Side-chain edits in a nanobody directed at a protein adenylyltransferase

The surface covered by this nanobody lay on a protein adenylyltransferase, where two helices met the amino terminus and neighboring loops. It combined a small hydrophobic patch with acidic side chains and exposed backbone groups available for hydrogen bonding. All structures and binding effects described here were computed, and none was measured.

Target sequence: MITLEDARRVIREHFDELRKLYGVKDIEIFGSYARNEQRTDSDLDLLVEFEQPVGLLTISMLQVHLSELLGVEVDVVPKNSLRKELWDEVSREAVKV

Starting nanobody: QVQLVESGGGSVQAGGSLRLSCAASGSTSSIKAYGWFRQAPGKEREGVAALIPANDLKYYANSVKGRFTVSLDNAKNTVYLQMNSLKPEDTALYYCAAATPKVRRALAPSQYAYWGQGTQVTVSA

Predicted complex (target, then binder):
Amino acid sequence: MITLEDARRVIREHFDELRKLYGVKDIEIFGSYARNEQRTDSDLDLLVEFEQPVGLLTISMLQVHLSELLGVEVDVVPKNSLRKELWDEVSREAVKV
Amino acid sequence: QVQLVESGGGSVQAGGSLRLSCAASGSTSSIKAYGWFRQAPGKEREGVAALIPANDLKYYANSVKGRFTVSLDNAKNTVYLQMNSLKPEDTALYYCAAATPKVRRALAPSQYAYWGQGTQVTVSA
Repeated sequence: MITLEDARRVIREHFDELRKLYGVKDIEIFGSYARNEQRTDSDLDLLVEFEQPVGLLTISMLQVHLSELLGVEVDVVPKNSLRKELWDEVSREAVKV
Repeated sequence: QVQLVESGGGSVQAGGSLRLSCAASGSTSSIKAYGWFRQAPGKEREGVAALIPANDLKYYANSVKGRFTVSLDNAKNTVYLQMNSLKPEDTALYYCAAATPKVRRALAPSQYAYWGQGTQVTVSA
């Protein structure tokens, strides 16, 4: 696994590319990485806001792109798809990229 | 084709340090990730540290974080593992590995196609 700060740095360095290819507007990290509890097999959980609505293919392509960029499995959750029962937990721990 | 040769293993007392080297040759410009793995008797091979040259990302297993450092000398195509504050639990056969496809799990052995023969590290109490 990588550190939270390494993930933030690399995503920031490539943010213009992500915006152009996938319409990414904003990215936050949540889950085990945000809590510094990640293990070797932990996914990097990202909460992503898009400039315009996107389909599942775009989300899948973004996940592959980010996973290959970061060398860890990435799980992309669109911000408008976050279930209400998870909102309090995610809001408390989410870290802006 | 990529070849990897490890060196630097040996015996050391707990609290000591060792530096492992891994010299890569062949189609080294194709390498997208380097990894260090270890296998103790009776245990599964596990990822220890890894490095993605393209973005300077470094990966560490929780058990070695803060004690081990992976680095790459790109001019020499040599990957190093600096092992400090060694513990008896670090005793294992250590392997260098390389991947030519991009990896999605840098510490997973299954992501790596090229492997060295291994170098033994023994840490006594």

Residues are numbered sequentially along each chain, without an antibody numbering scheme. In the starting model, the binder's CDR2 loop placed Asn55, Leu57 and Tyr59 against the patch around target Ile2, Val10 and Leu70, while CDR3 ran beside target Val64 through Glu73. Each mutant was made from the working design, meaning the best design up to that point, and was compared with it.

1. The first mutant combined Asn55Thr in CDR2 with Arg104Met in CDR3, and was predicted to impair binding severely. Asn55 had touched target Val10 and hydrogen-bonded to the Leu69 backbone. Arg104 had lain along target Val64, Ser67 and Glu68, paired its backbone with Val72 and Glu73, and formed a salt bridge with Glu73. Methionine cannot supply that charge, which suggested one cause, but the mutant could not be placed reliably on the target and the two edits could not be separated. Both were discarded.

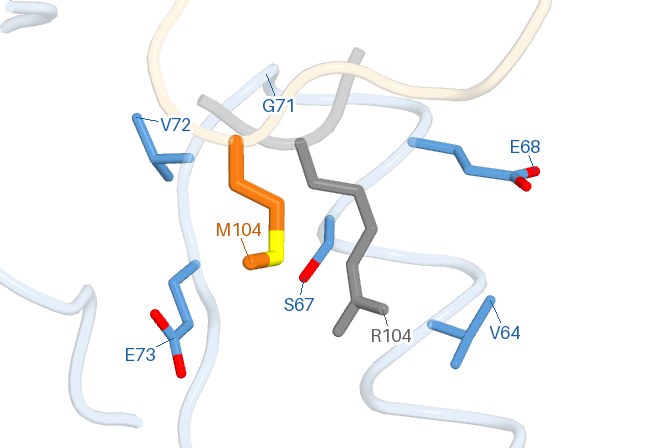
Arg104Met is shown near target Val64, Ser67 and Glu73, with the old side chain gray, the new one orange and target residues blue. The close-ups each come from a single predicted structure, whose polar contacts are dashed; the text counts only contacts that most of the models share.

2. With Asn55Tyr in place, predicted binding stayed about level. The side-chain hydrogen bond to target Leu69 gave way to packing against Val10, His14 and Leu69, and the backbone at position 55 bonded to target Arg9. Nearby, binder Tyr59 lost contact with target Leu70. The gains and losses may have roughly canceled, and the starting sequence remained the working design.

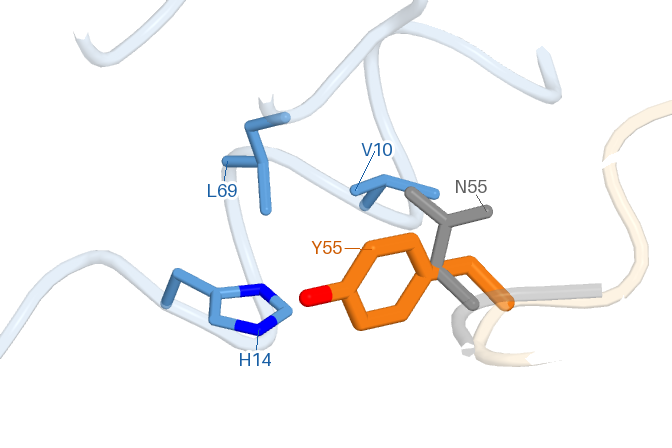
Asn55Tyr is shown beside target Val10, His14 and Leu69.

3. For Leu57Met in CDR2 together with Lys102Tyr in CDR3, the computed binding outlook was strongly negative. Leu57 had rested on target Asp6, Val10 and Leu70, and Lys102 on target Glu68. No dependable bound structure emerged for the mutant. A more flexible chain on the hydrophobic patch or the loss of a positive charge beside a glutamate could have been responsible, and neither edit was kept.

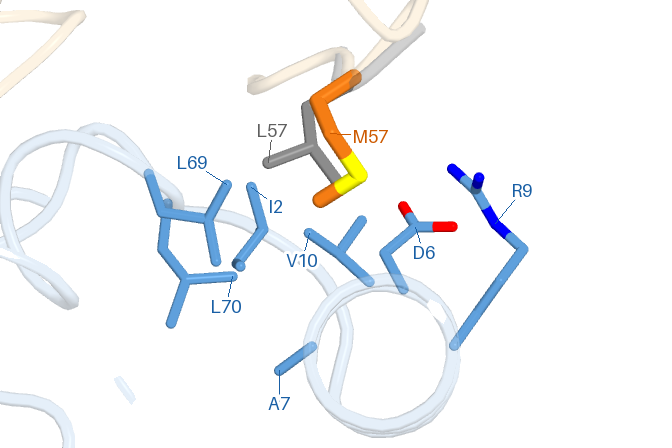
Leu57Met is overlaid on the earlier pose, near target Ile2, Asp6, Val10 and Leu70.

4. In the calculations, the CDR3 edit Leu107Tyr appeared to boost binding. Leucine had touched only Thr40 in a target loop, whereas tyrosine reached both Thr40 and Asp41. Its longer, partly polar side chain probably suited this polar edge of the site, although binder Tyr59 again lost contact with target Leu70. This mutant became the working design.

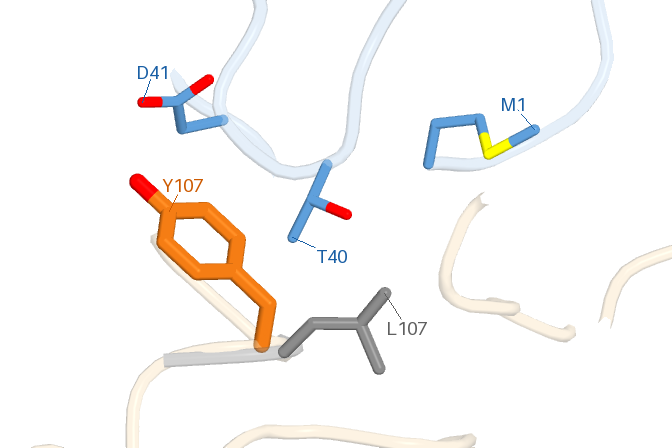
Leu107Tyr is shown with target Met1, Thr40 and Asp41.

5. For this binder, Asn55Val was predicted to hinder binding. Valine preserved the packing on target Val10 and the bond from its own backbone to target Arg9, but it could not hydrogen-bond to the Leu69 backbone as asparagine had. Tyrosine had given up the same bond without a net penalty, perhaps because it was large enough to pack on Leu69 and His14 instead. Valine offered no such replacement, and Asn55 stayed.

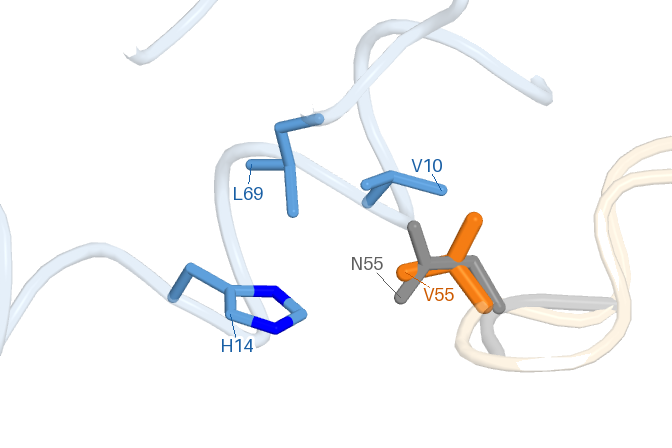
Asn55Val is shown beside target Val10, His14 and Leu69.

6. Here Leu57Arg was examined, and modeled binding was greatly diminished. In the working design, leucine packed against target Ile2, Asp6 and Leu70; with arginine, the position of the binder became uncertain. Although Asp6 offered an opposite charge, the surroundings were largely nonpolar, and a long, charged side chain was probably costly to accommodate. Leucine was retained.

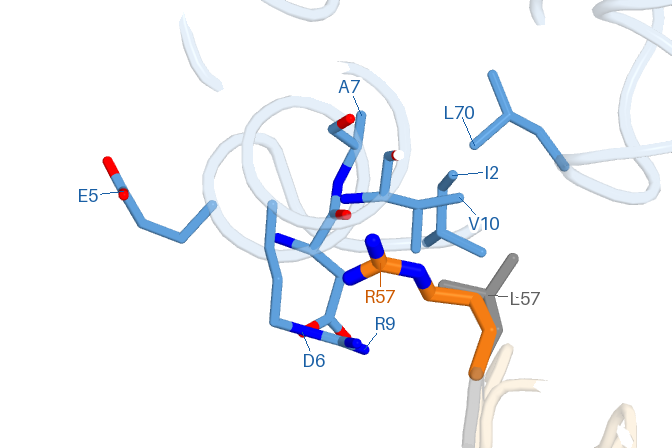
Leu57Arg is overlaid on the earlier pose, among target Ile2, Asp6, Arg9, Val10 and Leu70.

7. The edit modeled in this case was Tyr59Asn in CDR2, and it appeared to enhance binding. Tyrosine had packed on target Met1 and Ile2 and hydrogen-bonded to the backbones of Met1 and Thr40. Asparagine kept all of these except the Thr40 bond, while binder Ala106 gained packing against target Gly71. The smaller residue may have let the neighboring loop settle closer, since its own contacts did not explain the gain. The working design now carried Tyr59Asn and Leu107Tyr.

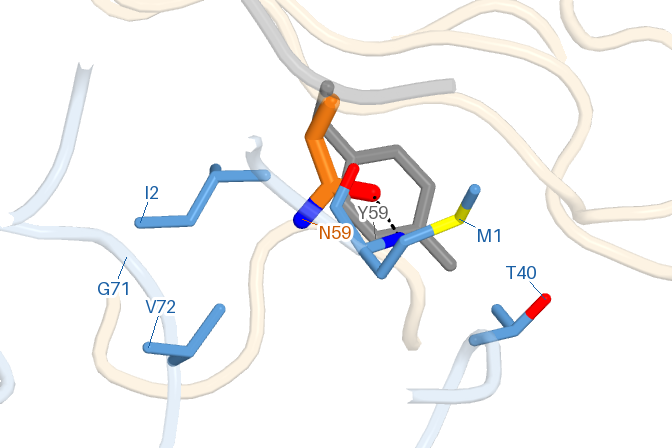
Tyr59Asn is shown with target Met1, Ile2, Thr40 and Gly71.

8. With Lys102Trp in place, predicted binding fell sharply. Both side chains packed against target Glu68, but only lysine complemented its negative charge. Across the interface, binder framework residue Asn62 lost its hydrogen bonds with target Gln38 and Thr40 and its packing on Arg39. These distant losses suggested that the bulky ring had shifted the binder on the target. The edit was dropped.

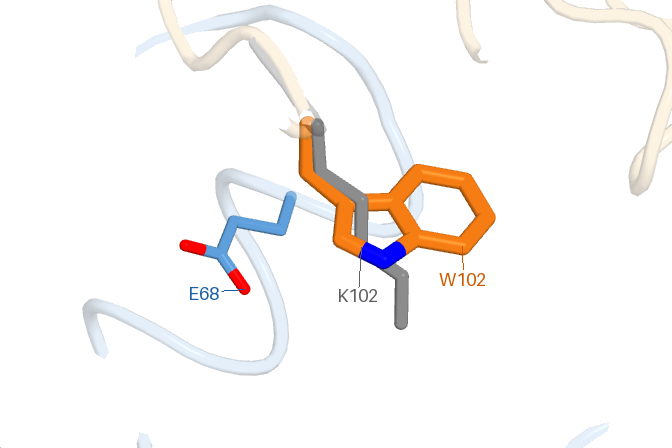
Lys102Trp is shown next to target Glu68.

9. For Arg105Pro in CDR3, the computed outlook for binding was very unfavorable. Arginine had packed on target Glu73 and formed a salt bridge with it, and the mutant yielded no trustworthy complex. Proline removes the charge and also restricts the backbone, so it may have disturbed the adjacent binder residues 104 and 106, which paired with the target's main chain. Arg105 was kept.

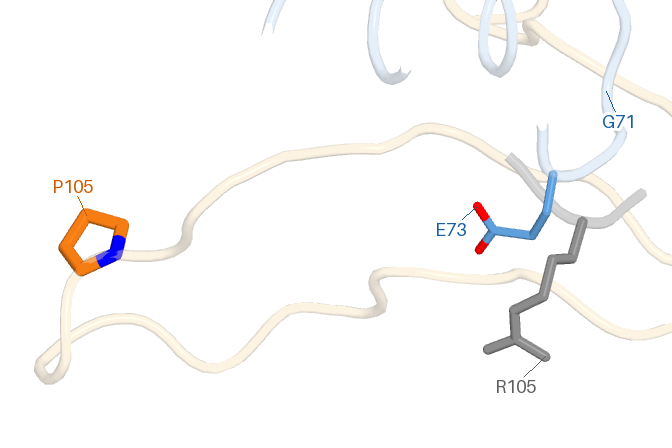
Arg105Pro is overlaid on the earlier pose, near target Gly71 and Glu73.

10. According to the prediction, the CDR2 edit Lys58Ile appeared to compromise binding. Neither lysine nor isoleucine did more than graze target Met1, Ile2 and Asp6, so direct contacts did not account for the result. Binder Asn62, however, lost its packing on target Arg39 and its backbone hydrogen bond to Thr40, which pointed to an indirect effect. The working design was unchanged.

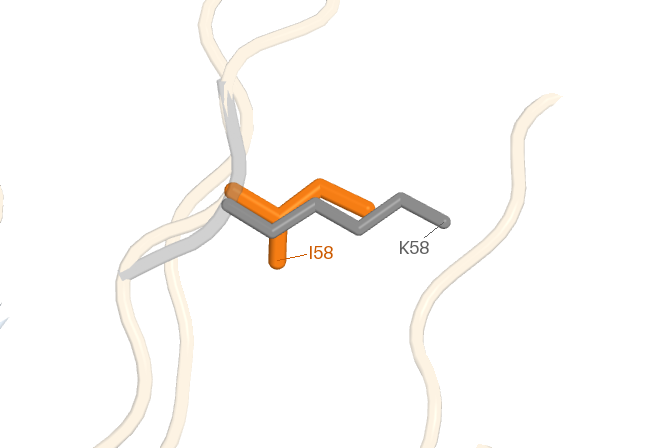
Lys58Ile is shown with no target residue close enough to be drawn.

11. For this binder, pairing Leu57Arg with Lys58Val was computed to hinder binding severely. Leu57 had covered target Ile2, Asp6, Val10 and Leu70, while Lys58 lay at the margin, and the double mutant had no well-defined placement. Arginine at 57 had already been damaging alone and was the likelier cause, though valine may have added to the loss. Neither edit was carried forward.

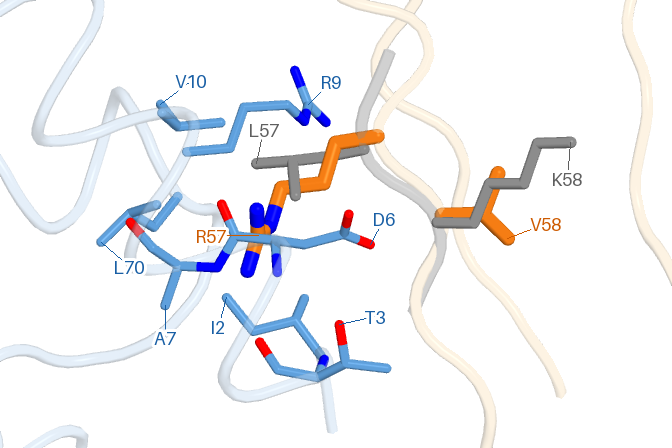
Leu57Arg and Lys58Val are overlaid on the earlier pose, near target Ile2, Asp6, Val10 and Leu70.

12. Here Asn55Phe in CDR2 and Val103Ser in CDR3 were examined together, and predicted binding was much diminished. Asn55 had engaged target Arg9, Val10 and Leu69, whereas Val103 had only skirted target Ser67, Glu68 and Gly71. The new contacts could not be established. Phenylalanine lacks the amide that bonded to Leu69, but the similar tyrosine had been tolerated, so that loss alone seemed an insufficient explanation. Val103 may have helped shape its loop, although no single mutant tested this. Both edits were set aside.

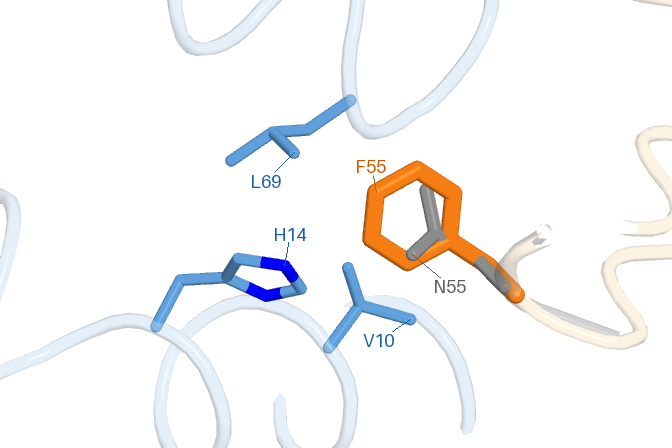
Asn55Phe is overlaid on the earlier pose, beside target Val10, His14 and Leu69.

13. The mutant modeled in this case joined Leu57Ile to the reversion Tyr107Leu, and it appeared to enhance binding. Isoleucine covered the same target residues as leucine had: Ile2, Asp6, Val10 and Leu70. The restored Leu107 gave up packing on target Thr40 and Asp41 and made only glancing contact. Meanwhile, binder Asn59 gained a hydrogen bond to the target Gly71 backbone, and binder Asn62 gained packing on Thr40. Isoleucine's different branching may have adjusted the fit, but neither edit could be credited alone. Both entered the working design.

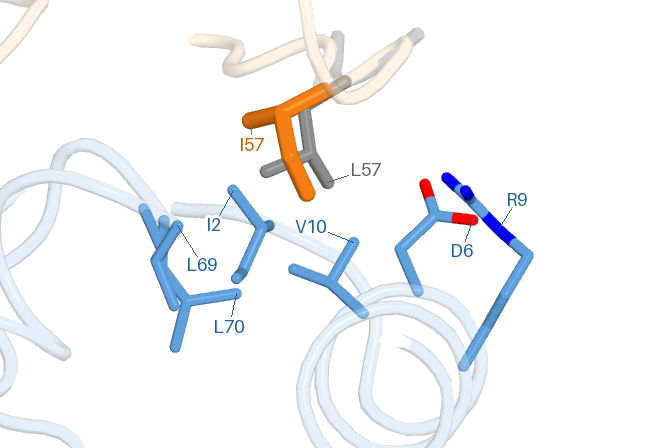
Leu57Ile is shown among target Ile2, Asp6, Val10 and Leu70.

14. With Ile57Asn and Arg104Thr in place, expected binding fell steeply. The first edit put a polar amide where isoleucine had covered the hydrophobic patch. The second removed the long side chain that had lain on target Val64 and Ser67 and formed a salt bridge with Glu73. Either could explain why no convincing complex was obtained, and both were discarded.

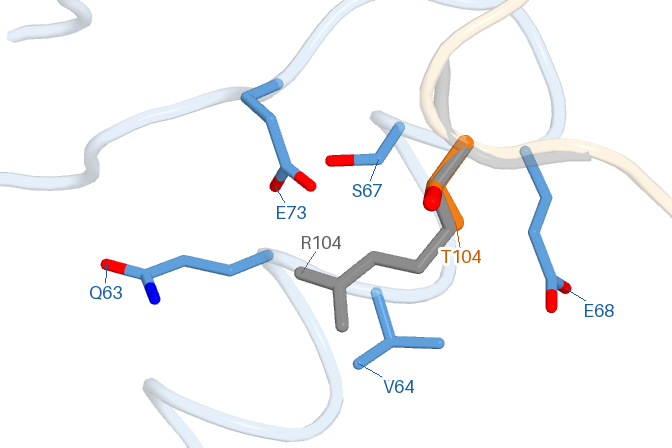
Arg104Thr is overlaid on the earlier pose, near target Val64, Ser67 and Glu73.

15. For Asp56Gly in CDR2 with Arg105Tyr in CDR3, the predicted binding outlook was markedly poorer. Asp56 had bonded through its backbone to target Arg9, and Arg105 had paired with target Glu73. The mutant's bound arrangement was unresolved. Glycine could in principle keep a backbone bond but might loosen the loop, and tyrosine could not form the salt bridge. Their separate effects remained unknown, and neither was adopted.

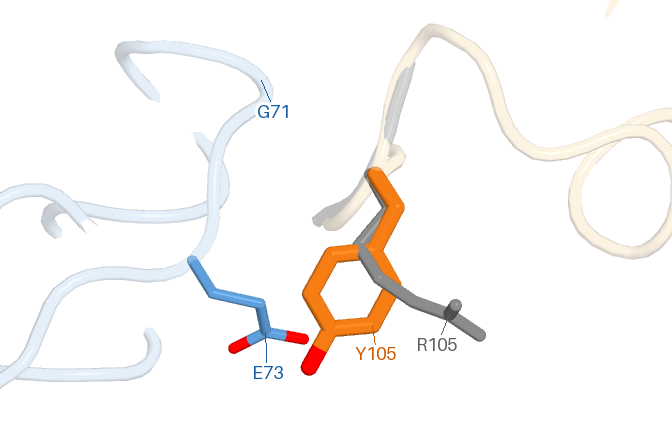
Arg105Tyr is overlaid on the earlier pose, near target Gly71 and Glu73.

16. Here the CDR2 edit Ile52Met was examined, and computed binding was greatly reduced. Isoleucine had only brushed target Glu68 through Gly71. Methionine packed on Gly71, and binder Arg104 gained contact with target Glu68, but two hydrogen bonds disappeared: binder Asp56 to target Arg9, and binder Asn59 to target Gly71. The added packing may have come at the price of displacing CDR2, and Ile52 was retained.

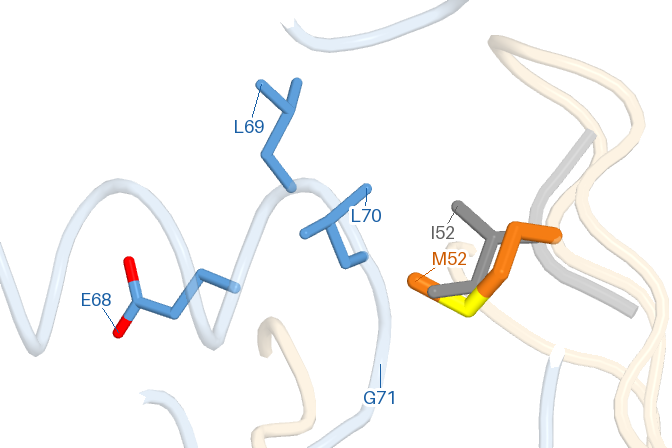
Ile52Met is shown with target Glu68, Leu69, Leu70 and Gly71.

The best design overall was mutant 13, which was predicted to bind far better than the starting nanobody. Because position 107 had returned to leucine, it differed from the start only by Leu57Ile and Tyr59Asn.

Final nanobody: QVQLVESGGGSVQAGGSLRLSCAASGSTSSIKAYGWFRQAPGKEREGVAALIPANDIKNYANSVKGRFTVSLDNAKNTVYLQMNSLKPEDTALYYCAAATPKVRRALAPSQYAYWGQGTQVTVSA

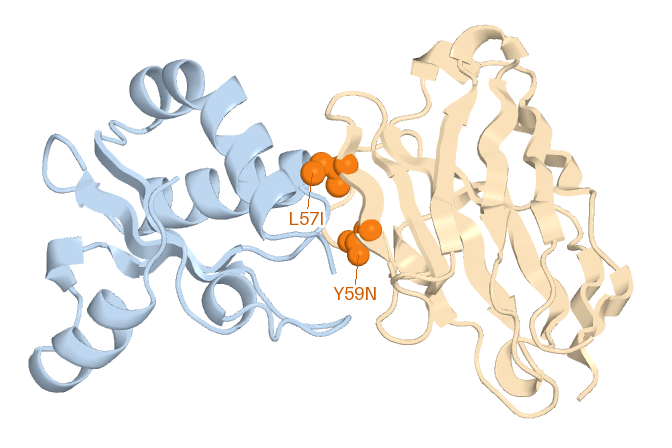
The final complex is shown with the target pale blue, the binder pale orange, and the side chains from Leu57Ile and Tyr59Asn as orange spheres.

Against this target, the predictions favored a branched hydrophobic side chain at binder position 57, covering target Ile2, Val10 and Leu70, flanked by small polar residues able to bond to the target's backbone. Asn59 did so at Met1 and Gly71, and Asn55 at Leu69, although tyrosine was an even trade at 55. In CDR3, they favored keeping positive side chains along the acidic surface, with Lys102 beside target Glu68 and Arg104 and Arg105 at Glu73, and preserving the backbone pairing of binder residues 104 and 106 with target Val72 and Gly71. Framework Asn62 held the target loop at Arg39 and Thr40, while tyrosine at binder position 107 helped in one background but was not needed in the best.

The predictions argued against arginine at 57, valine at 55, tryptophan at 102 and proline at 105, and every mutant lacking Arg104 or Arg105 fared much worse, though most carried a second edit. They also favored leaving Ile52 and Lys58 alone, since edits at these scarcely contacting positions cost hydrogen bonds elsewhere in the modeled interface.